Client: My target is a YqcC-like domain-containing protein from Paraglaciecola, possibly just one domain of it.

Target: MPCSASEVQVLKLLSQLTVALKTAEQWSSSPPSLWAMQSELPFACDRLGFAQWLQFIFIPKMNELLQEEKPLPTRMALMPMALEWAKEYTTGQPTREPVLEVLAQIDLQFSGAE

Starting minibinder: SEKEKKKAVKKAKKAIDKQVKAIEKLIKLSSGKDSEIARAYLKDFKKDVKEASKDEDFFLLMVELQFWADVRYMFKLLERALAQ

Backbone model:
Amino acid sequence: MPCSASEVQVLKLLSQLTVALKTAEQWSSSPPSLWAMQSELPFACDRLGFAQWLQFIFIPKMNELLQEEKPLPTRMALMPMALEWAKEYTTGQPTREPVLEVLAQIDLQFSGAE
Amino acid sequence: SEKEKKKAVKKAKKAIDKQVKAIEKLIKLSSGKDSEIARAYLKDFKKDVKEASKDEDFFLLMVELQFWADVRYMFKLLERALAQ
């Protein structure tokens, strides 16, 4: 399935991202509503929260690219939005820090020379 | 298919244009540090979109995996800037 050490590392990070989201209680048990998926904006960006976007769009698409041996993005910068998302933490919820740690590693994996 | 790809590209470009216009309006209505960060980020975002547009496959990939996060980030900054 994975073809290179880089692709193996990306698969590990995506698995770690899934675990981190579940541990942070940010992993939904059911798909987004039909209304959310019918947004006129690309990929329902106005109707999905950041964690839902990771779960239902980002992770599945990255896994699809790896499984089909298609090119991956040449660069990625998720941390600016992730940091803003983490500020939405409320008392009594698990910390979102493990999710940020994985996302930082994902950004780093795709931070080739610009 | 090629027909579906071109339709998706056109739809995504139109949606991105709508978002850029909305962001520009909010920047004009706002001030402060978050507004200035959003302005600079938007400038870079526009360059990135233009560059990605040179290859339809790459463009759709970046729309799906990166540009959504960029747009959301700018709205988050502007939401805060306008809320005080």

What is the site like?

Consultant: It combines hydrophobic target residues, including F43, W53, P80 and M81, with exposed loop backbone and the charged K61, E84 and E88. The binder meets it mainly through helix 3. Every structure and outcome here is predicted, and none rests on a binding measurement.

Client: Binder Q66 lies against target M76 and A77, hydrogen-bonding to the A77 backbone. Is the Q66L mutant a stronger binder than the starting design?

Consultant: No, it is predicted to be weaker. Leucine keeps only the A77 contact and has no amide for the hydrogen bond, which probably explains the loss.

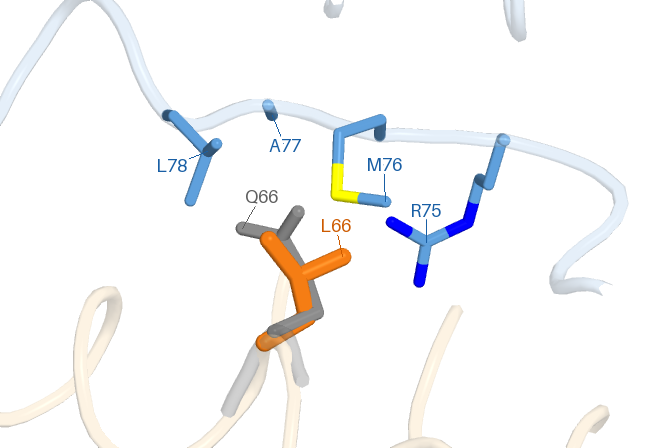
Q66L near target M76 and A77, with the old side chain gray, the new one orange and target residues blue. In every panel, a dashed line is a polar contact in that particular model; a bond that most other predictions lack is treated as absent in the text.

Client: Binder R72 hydrogen-bonds to the backbone of target C45 and L48 and touches M81. Where does R72I stand?

Consultant: Behind, by prediction. Isoleucine touches C45 and M81, but this loop seems to want a hydrogen-bond donor.

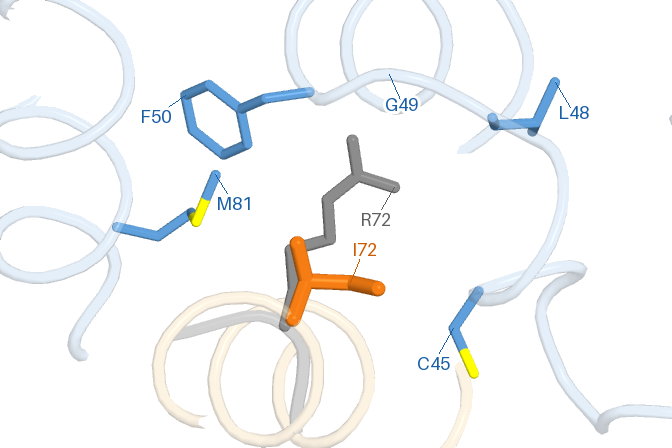
R72I beside target C45, L48 and M81.

Client: Binder A69 grazes target L78 and M81. Does A69F disrupt association?

Consultant: Yes, in the model. The ring reaches target F50, W53 and M81, but binder L65, Y73 and K76 lose contacts, suggesting that its bulk displaces the helix.

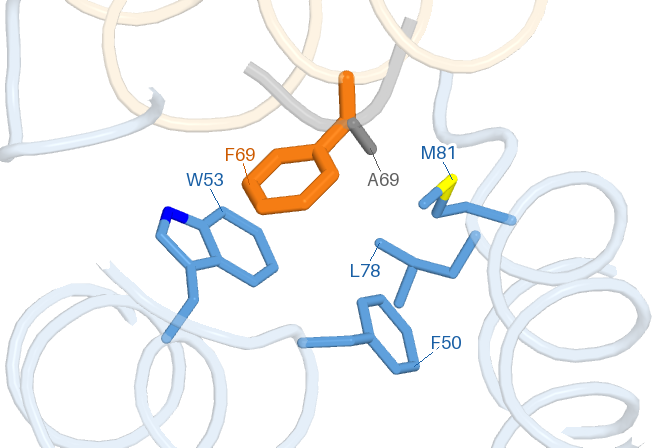
A69F among target F50, W53, L78 and M81.

Client: Binder Y73 rests on target P80, M81 and E84. Is Y73H stronger?

Consultant: No, far weaker in the prediction. Histidine retains only P80, its smaller ring apparently unable to span the patch.

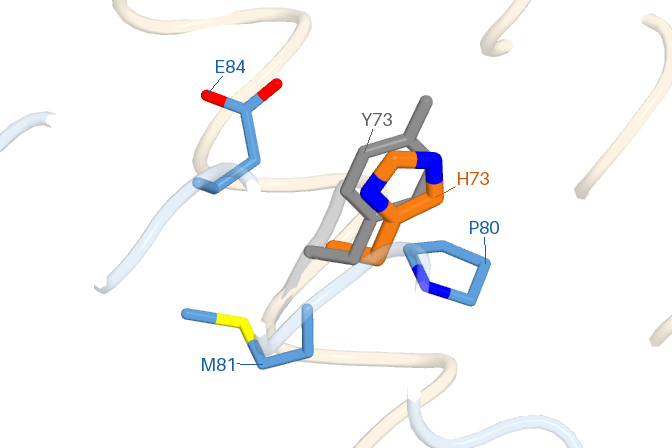
Y73H with target P80, M81 and E84.

Client: Where does replacing that same tyrosine with isoleucine, Y73I, leave us?

Consultant: Far behind, computationally, with no reliable binding arrangement. A branched aliphatic side chain probably cannot replace the broad aromatic face.

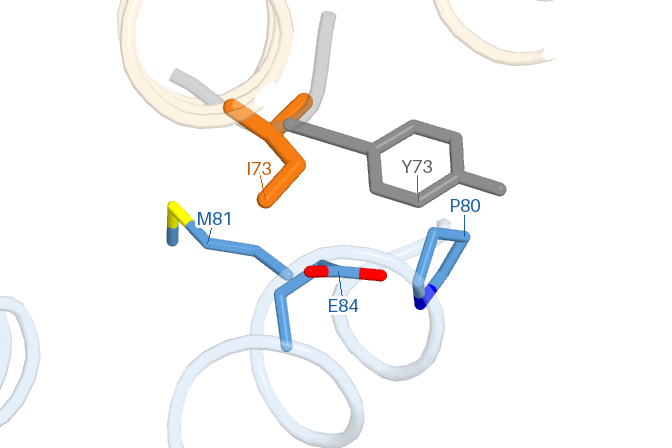
Y73I with target P80, M81 and E84.

Client: Binder V63 touches target F43. Does V63P disrupt association?

Consultant: No, predicted association is essentially unaffected, so the starting design remains the current lead. Proline still meets F43, and either small nonpolar side chain seems adequate.

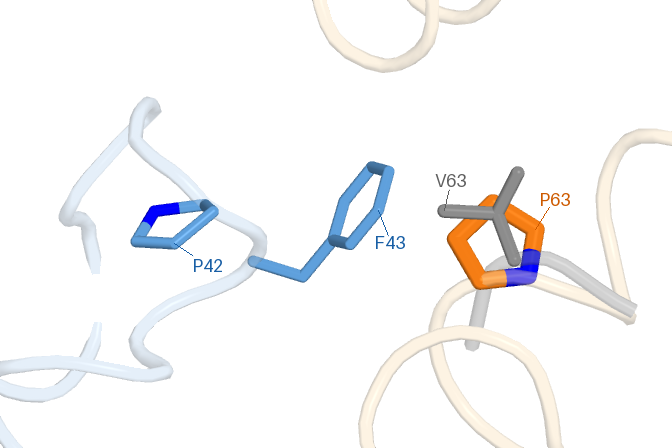
V63P near target P42 and F43.

Client: Binder W68 contacts target F43, C45, F50 and W53. Is W68I stronger?

Consultant: No, the two are modelled as about equivalent, and tryptophan stays. Isoleucine keeps F43 and W53, which may be the contacts that matter here.

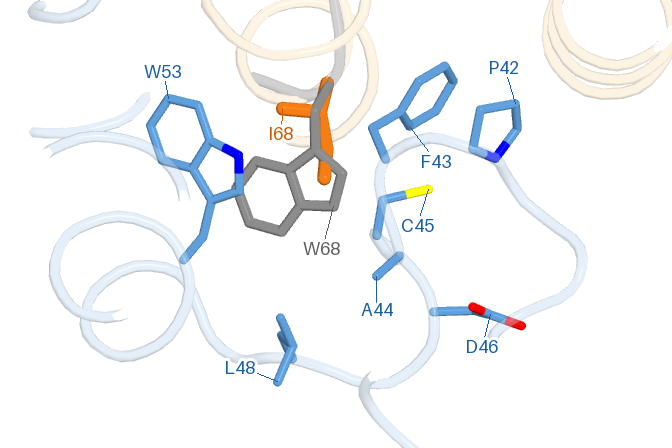
W68I with target F43, C45 and W53.

Client: Binder Y41, on helix 2, leans on target P80. Where does Y41L stand?

Consultant: It is predicted to fall far behind. Leucine holds no lasting target contact, and a new salt bridge from binder D70 to target R75 does not compensate. Aromatic rings pair well with proline, so losing that pairing is the likely cost.

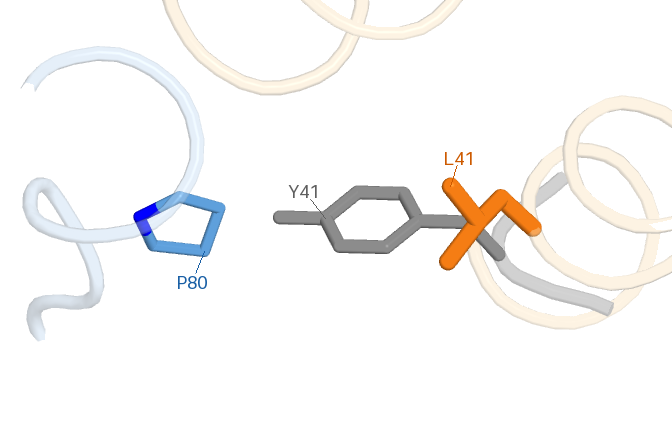
Y41L opposite target P80.

Client: Back at binder Q66, with its bond to target A77, does Q66F disrupt association?

Consultant: Yes, severely in the prediction, which finds no dependable placement for the binder. Like leucine, phenylalanine cannot make the hydrogen bond, and its bulk may add crowding.

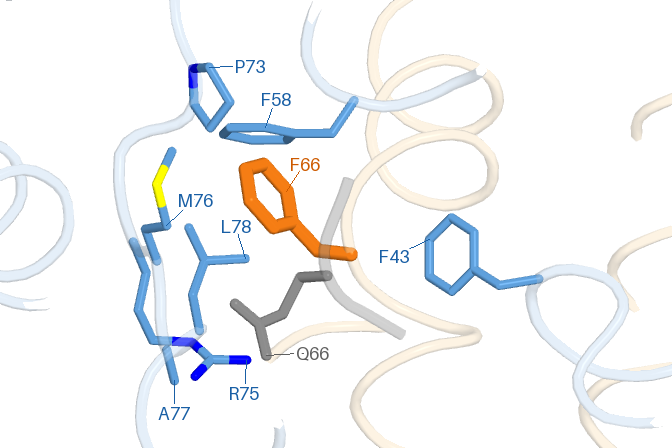
Q66F near target R75, M76, A77 and L78.

Client: Binder R80 forms a salt bridge with target E84 but sits near the positive K87. Is R80M stronger?

Consultant: No, it is expected to be weaker. Methionine only brushes E84, so the bridge is presumably worth more than relief from repulsion.

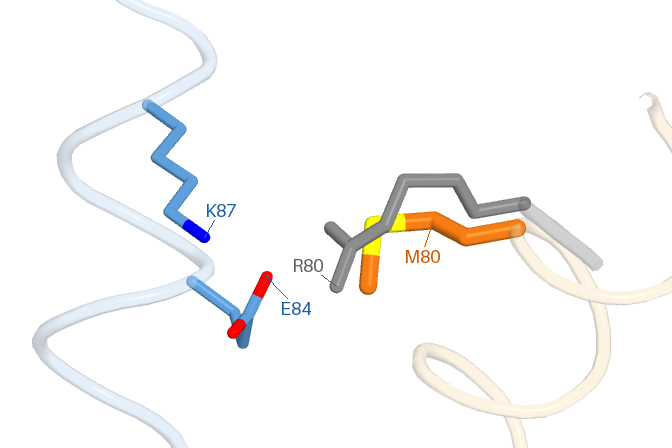
R80M with target E84 and K87.

Client: Binder L61 nestles against target L65 and P73. Where does L61K stand?

Consultant: Behind the current lead, as modelled. Lysine keeps target L65 and hydrogen-bonds to the P71 backbone, but loses P73. This spot seems to prefer a nonpolar side chain.

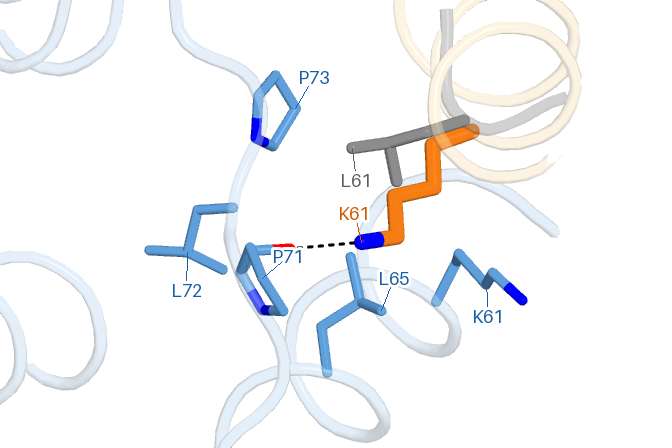
L61K near target L65, P71 and P73.

Client: Does A69K, replacing the alanine that skims target L78 and M81, disrupt association?

Consultant: Yes, according to the prediction. Lysine reaches target W53 and L78, while binder L65 loses target M62. A long, charged side chain probably fits poorly in this hydrophobic recess.

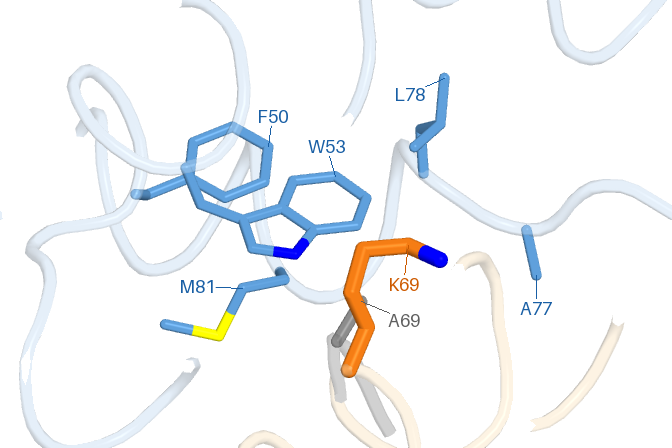
A69K among target W53, L78 and M81.

Client: Binder L77 only brushes target E84. Is L77W stronger?

Consultant: No, predicted binding is far weaker, without a trustworthy bound arrangement. The original slight contact does not explain that, though tryptophan may be too large here.

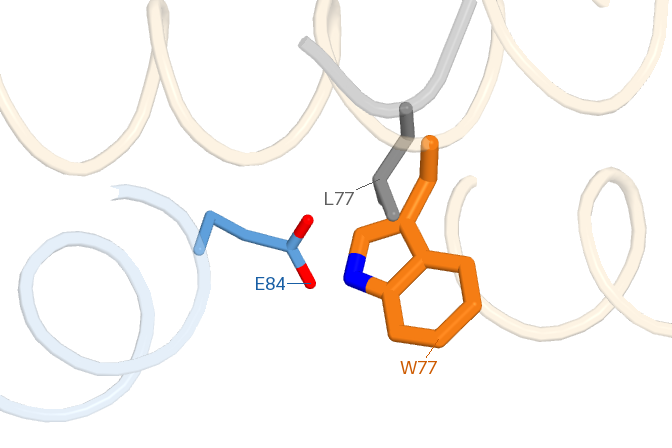
L77W near target E84.

Client: Binder M62 lightly touches target P73 and R75. Where does M62Q stand?

Consultant: Ahead in the prediction, so it becomes the current lead. Glutamine makes the same faint contacts, leaving the gain unexplained, although a polar residue may suit this edge of the interface.

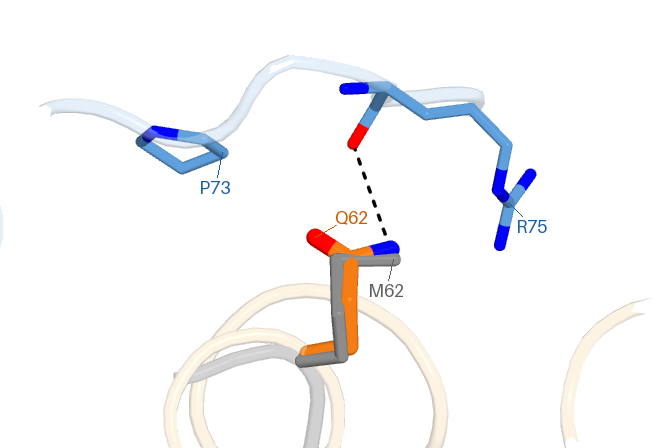
M62Q near target P73 and R75.

Client: In that lead, binder R72 touches target C45 and bonds to the C45 and L48 backbone. Does R72K disrupt association?

Consultant: No, computed association is about unchanged, and arginine stays. Lysine keeps both hydrogen bonds and the C45 contact, and also touches M81. Either positive donor seems to serve.

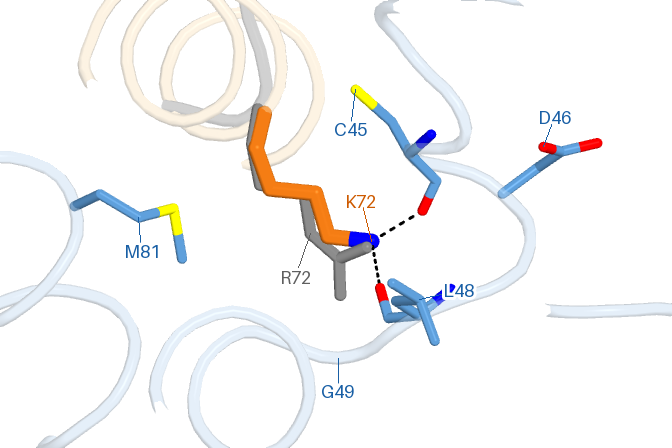
R72K beside target C45, L48 and M81.

Client: Is R72L, at that same loop-binding arginine, stronger than the current lead?

Consultant: No, it is modelled as weaker. Leucine touches target C45 and M81, and binder V71 gains target P42. As with isoleucine, losing the backbone bonds likely outweighs the nonpolar contacts.

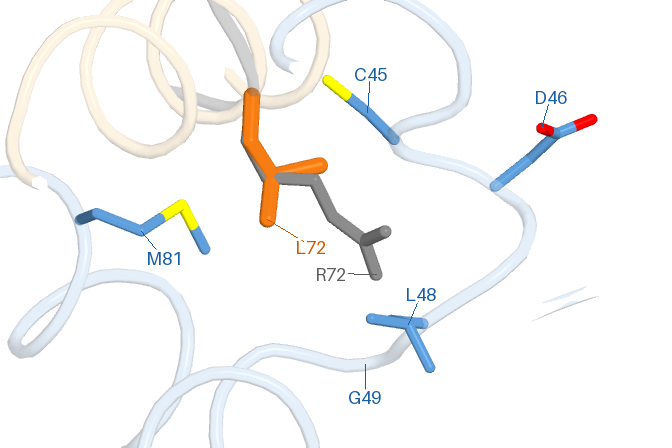
R72L beside target C45, L48 and M81.

Client: Binder Y73 still covers target P80, M81 and E84. Where does Y73P stand?

Consultant: Far behind by prediction, with no convincing complex. Proline removes the broad ring, as the other substitutions here do, and may also distort the helix.

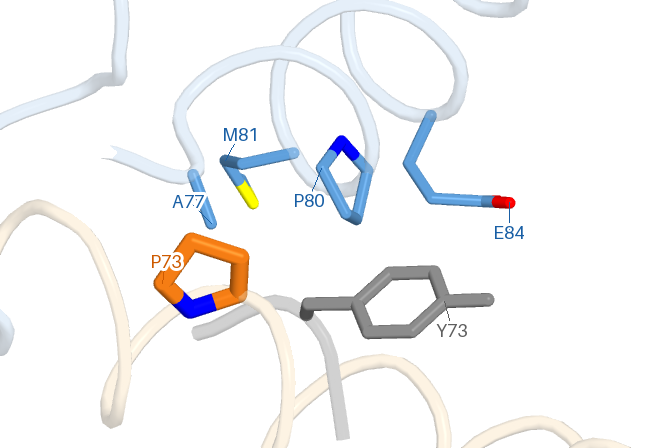
Y73P with target P80, M81 and E84.

Client: Binder A69 still just skims target L78 and M81. Does A69P disrupt association?

Consultant: No, association is predicted to improve, and this mutant, carrying M62Q too, becomes the current lead. Proline sits against target W53, L78 and M81. Although it often strains helices, its compact ring probably fills the recess without phenylalanine's bulk or lysine's charge.

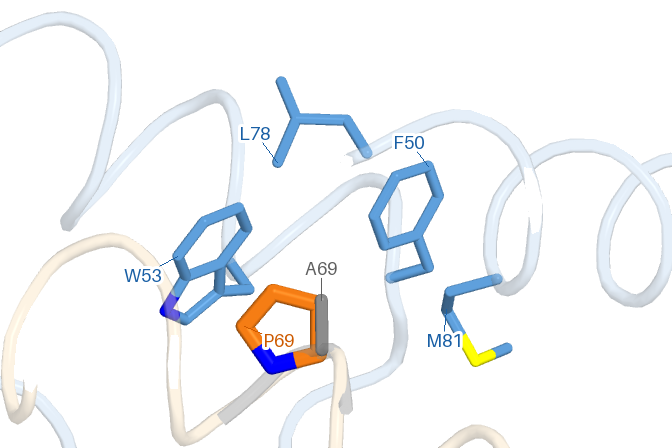
A69P among target W53, L78 and M81.

Client: With binder P69 against target W53, L78 and M81, is P69Y stronger?

Consultant: No, much weaker in the model. Tyrosine contacts target F50, W53 and M81, but binder I16 and W68 lose target F43, and binder Q66 loses target M76. As with phenylalanine, a large ring seems to unseat other contacts.

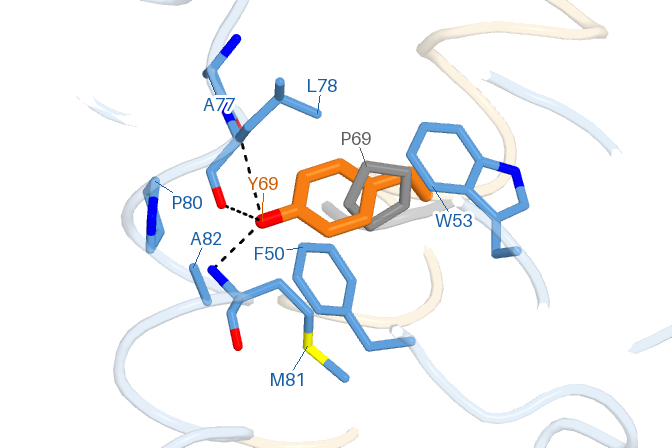
P69Y among target F50, W53, L78 and M81.

Client: Which design comes out best overall?

Consultant: The one carrying M62Q and A69P, which has a confidently modelled interface and is predicted to bind far better than the start.

Final design: SEKEKKKAVKKAKKAIDKQVKAIEKLIKLSSGKDSEIARAYLKDFKKDVKEASKDEDFFLLQVELQFWPDVRYMFKLLERALAQ

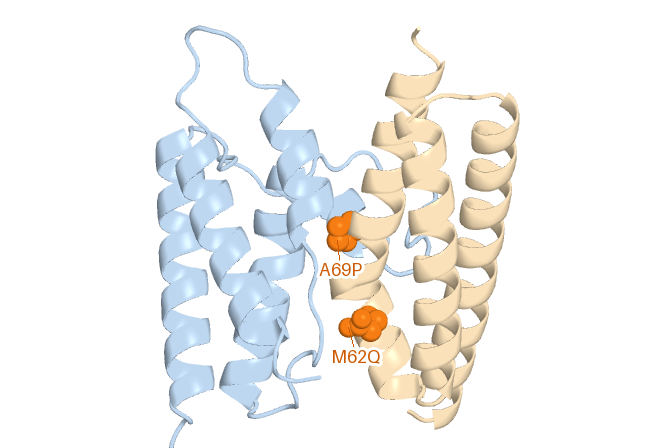
The whole final complex, target pale blue and binder pale orange, with side chains that differ from the start as orange spheres.

Client: So what does this target want from a binder?

Consultant: The predictions favor tyrosines at binder positions 41 and 73, both against target P80, with Y73 also covering M81 and E84. They favor compact proline at 69, beside target W53, L78 and M81, and nonpolar leucine at 61. Position 68 accepts tryptophan or isoleucine against target F43 and W53.

Among polar residues, they favor binder Q66 for the target A77 backbone, binder R80 for target E84, and glutamine over methionine at 62. Position 72 does best with arginine or lysine, although its backbone bonds are not evident in the final model.

They disfavor aromatic rings or lysine at 69, lysine at 61, tryptophan at 77, smaller replacements for either tyrosine, and nonpolar substitutions at 66, 72 or 80.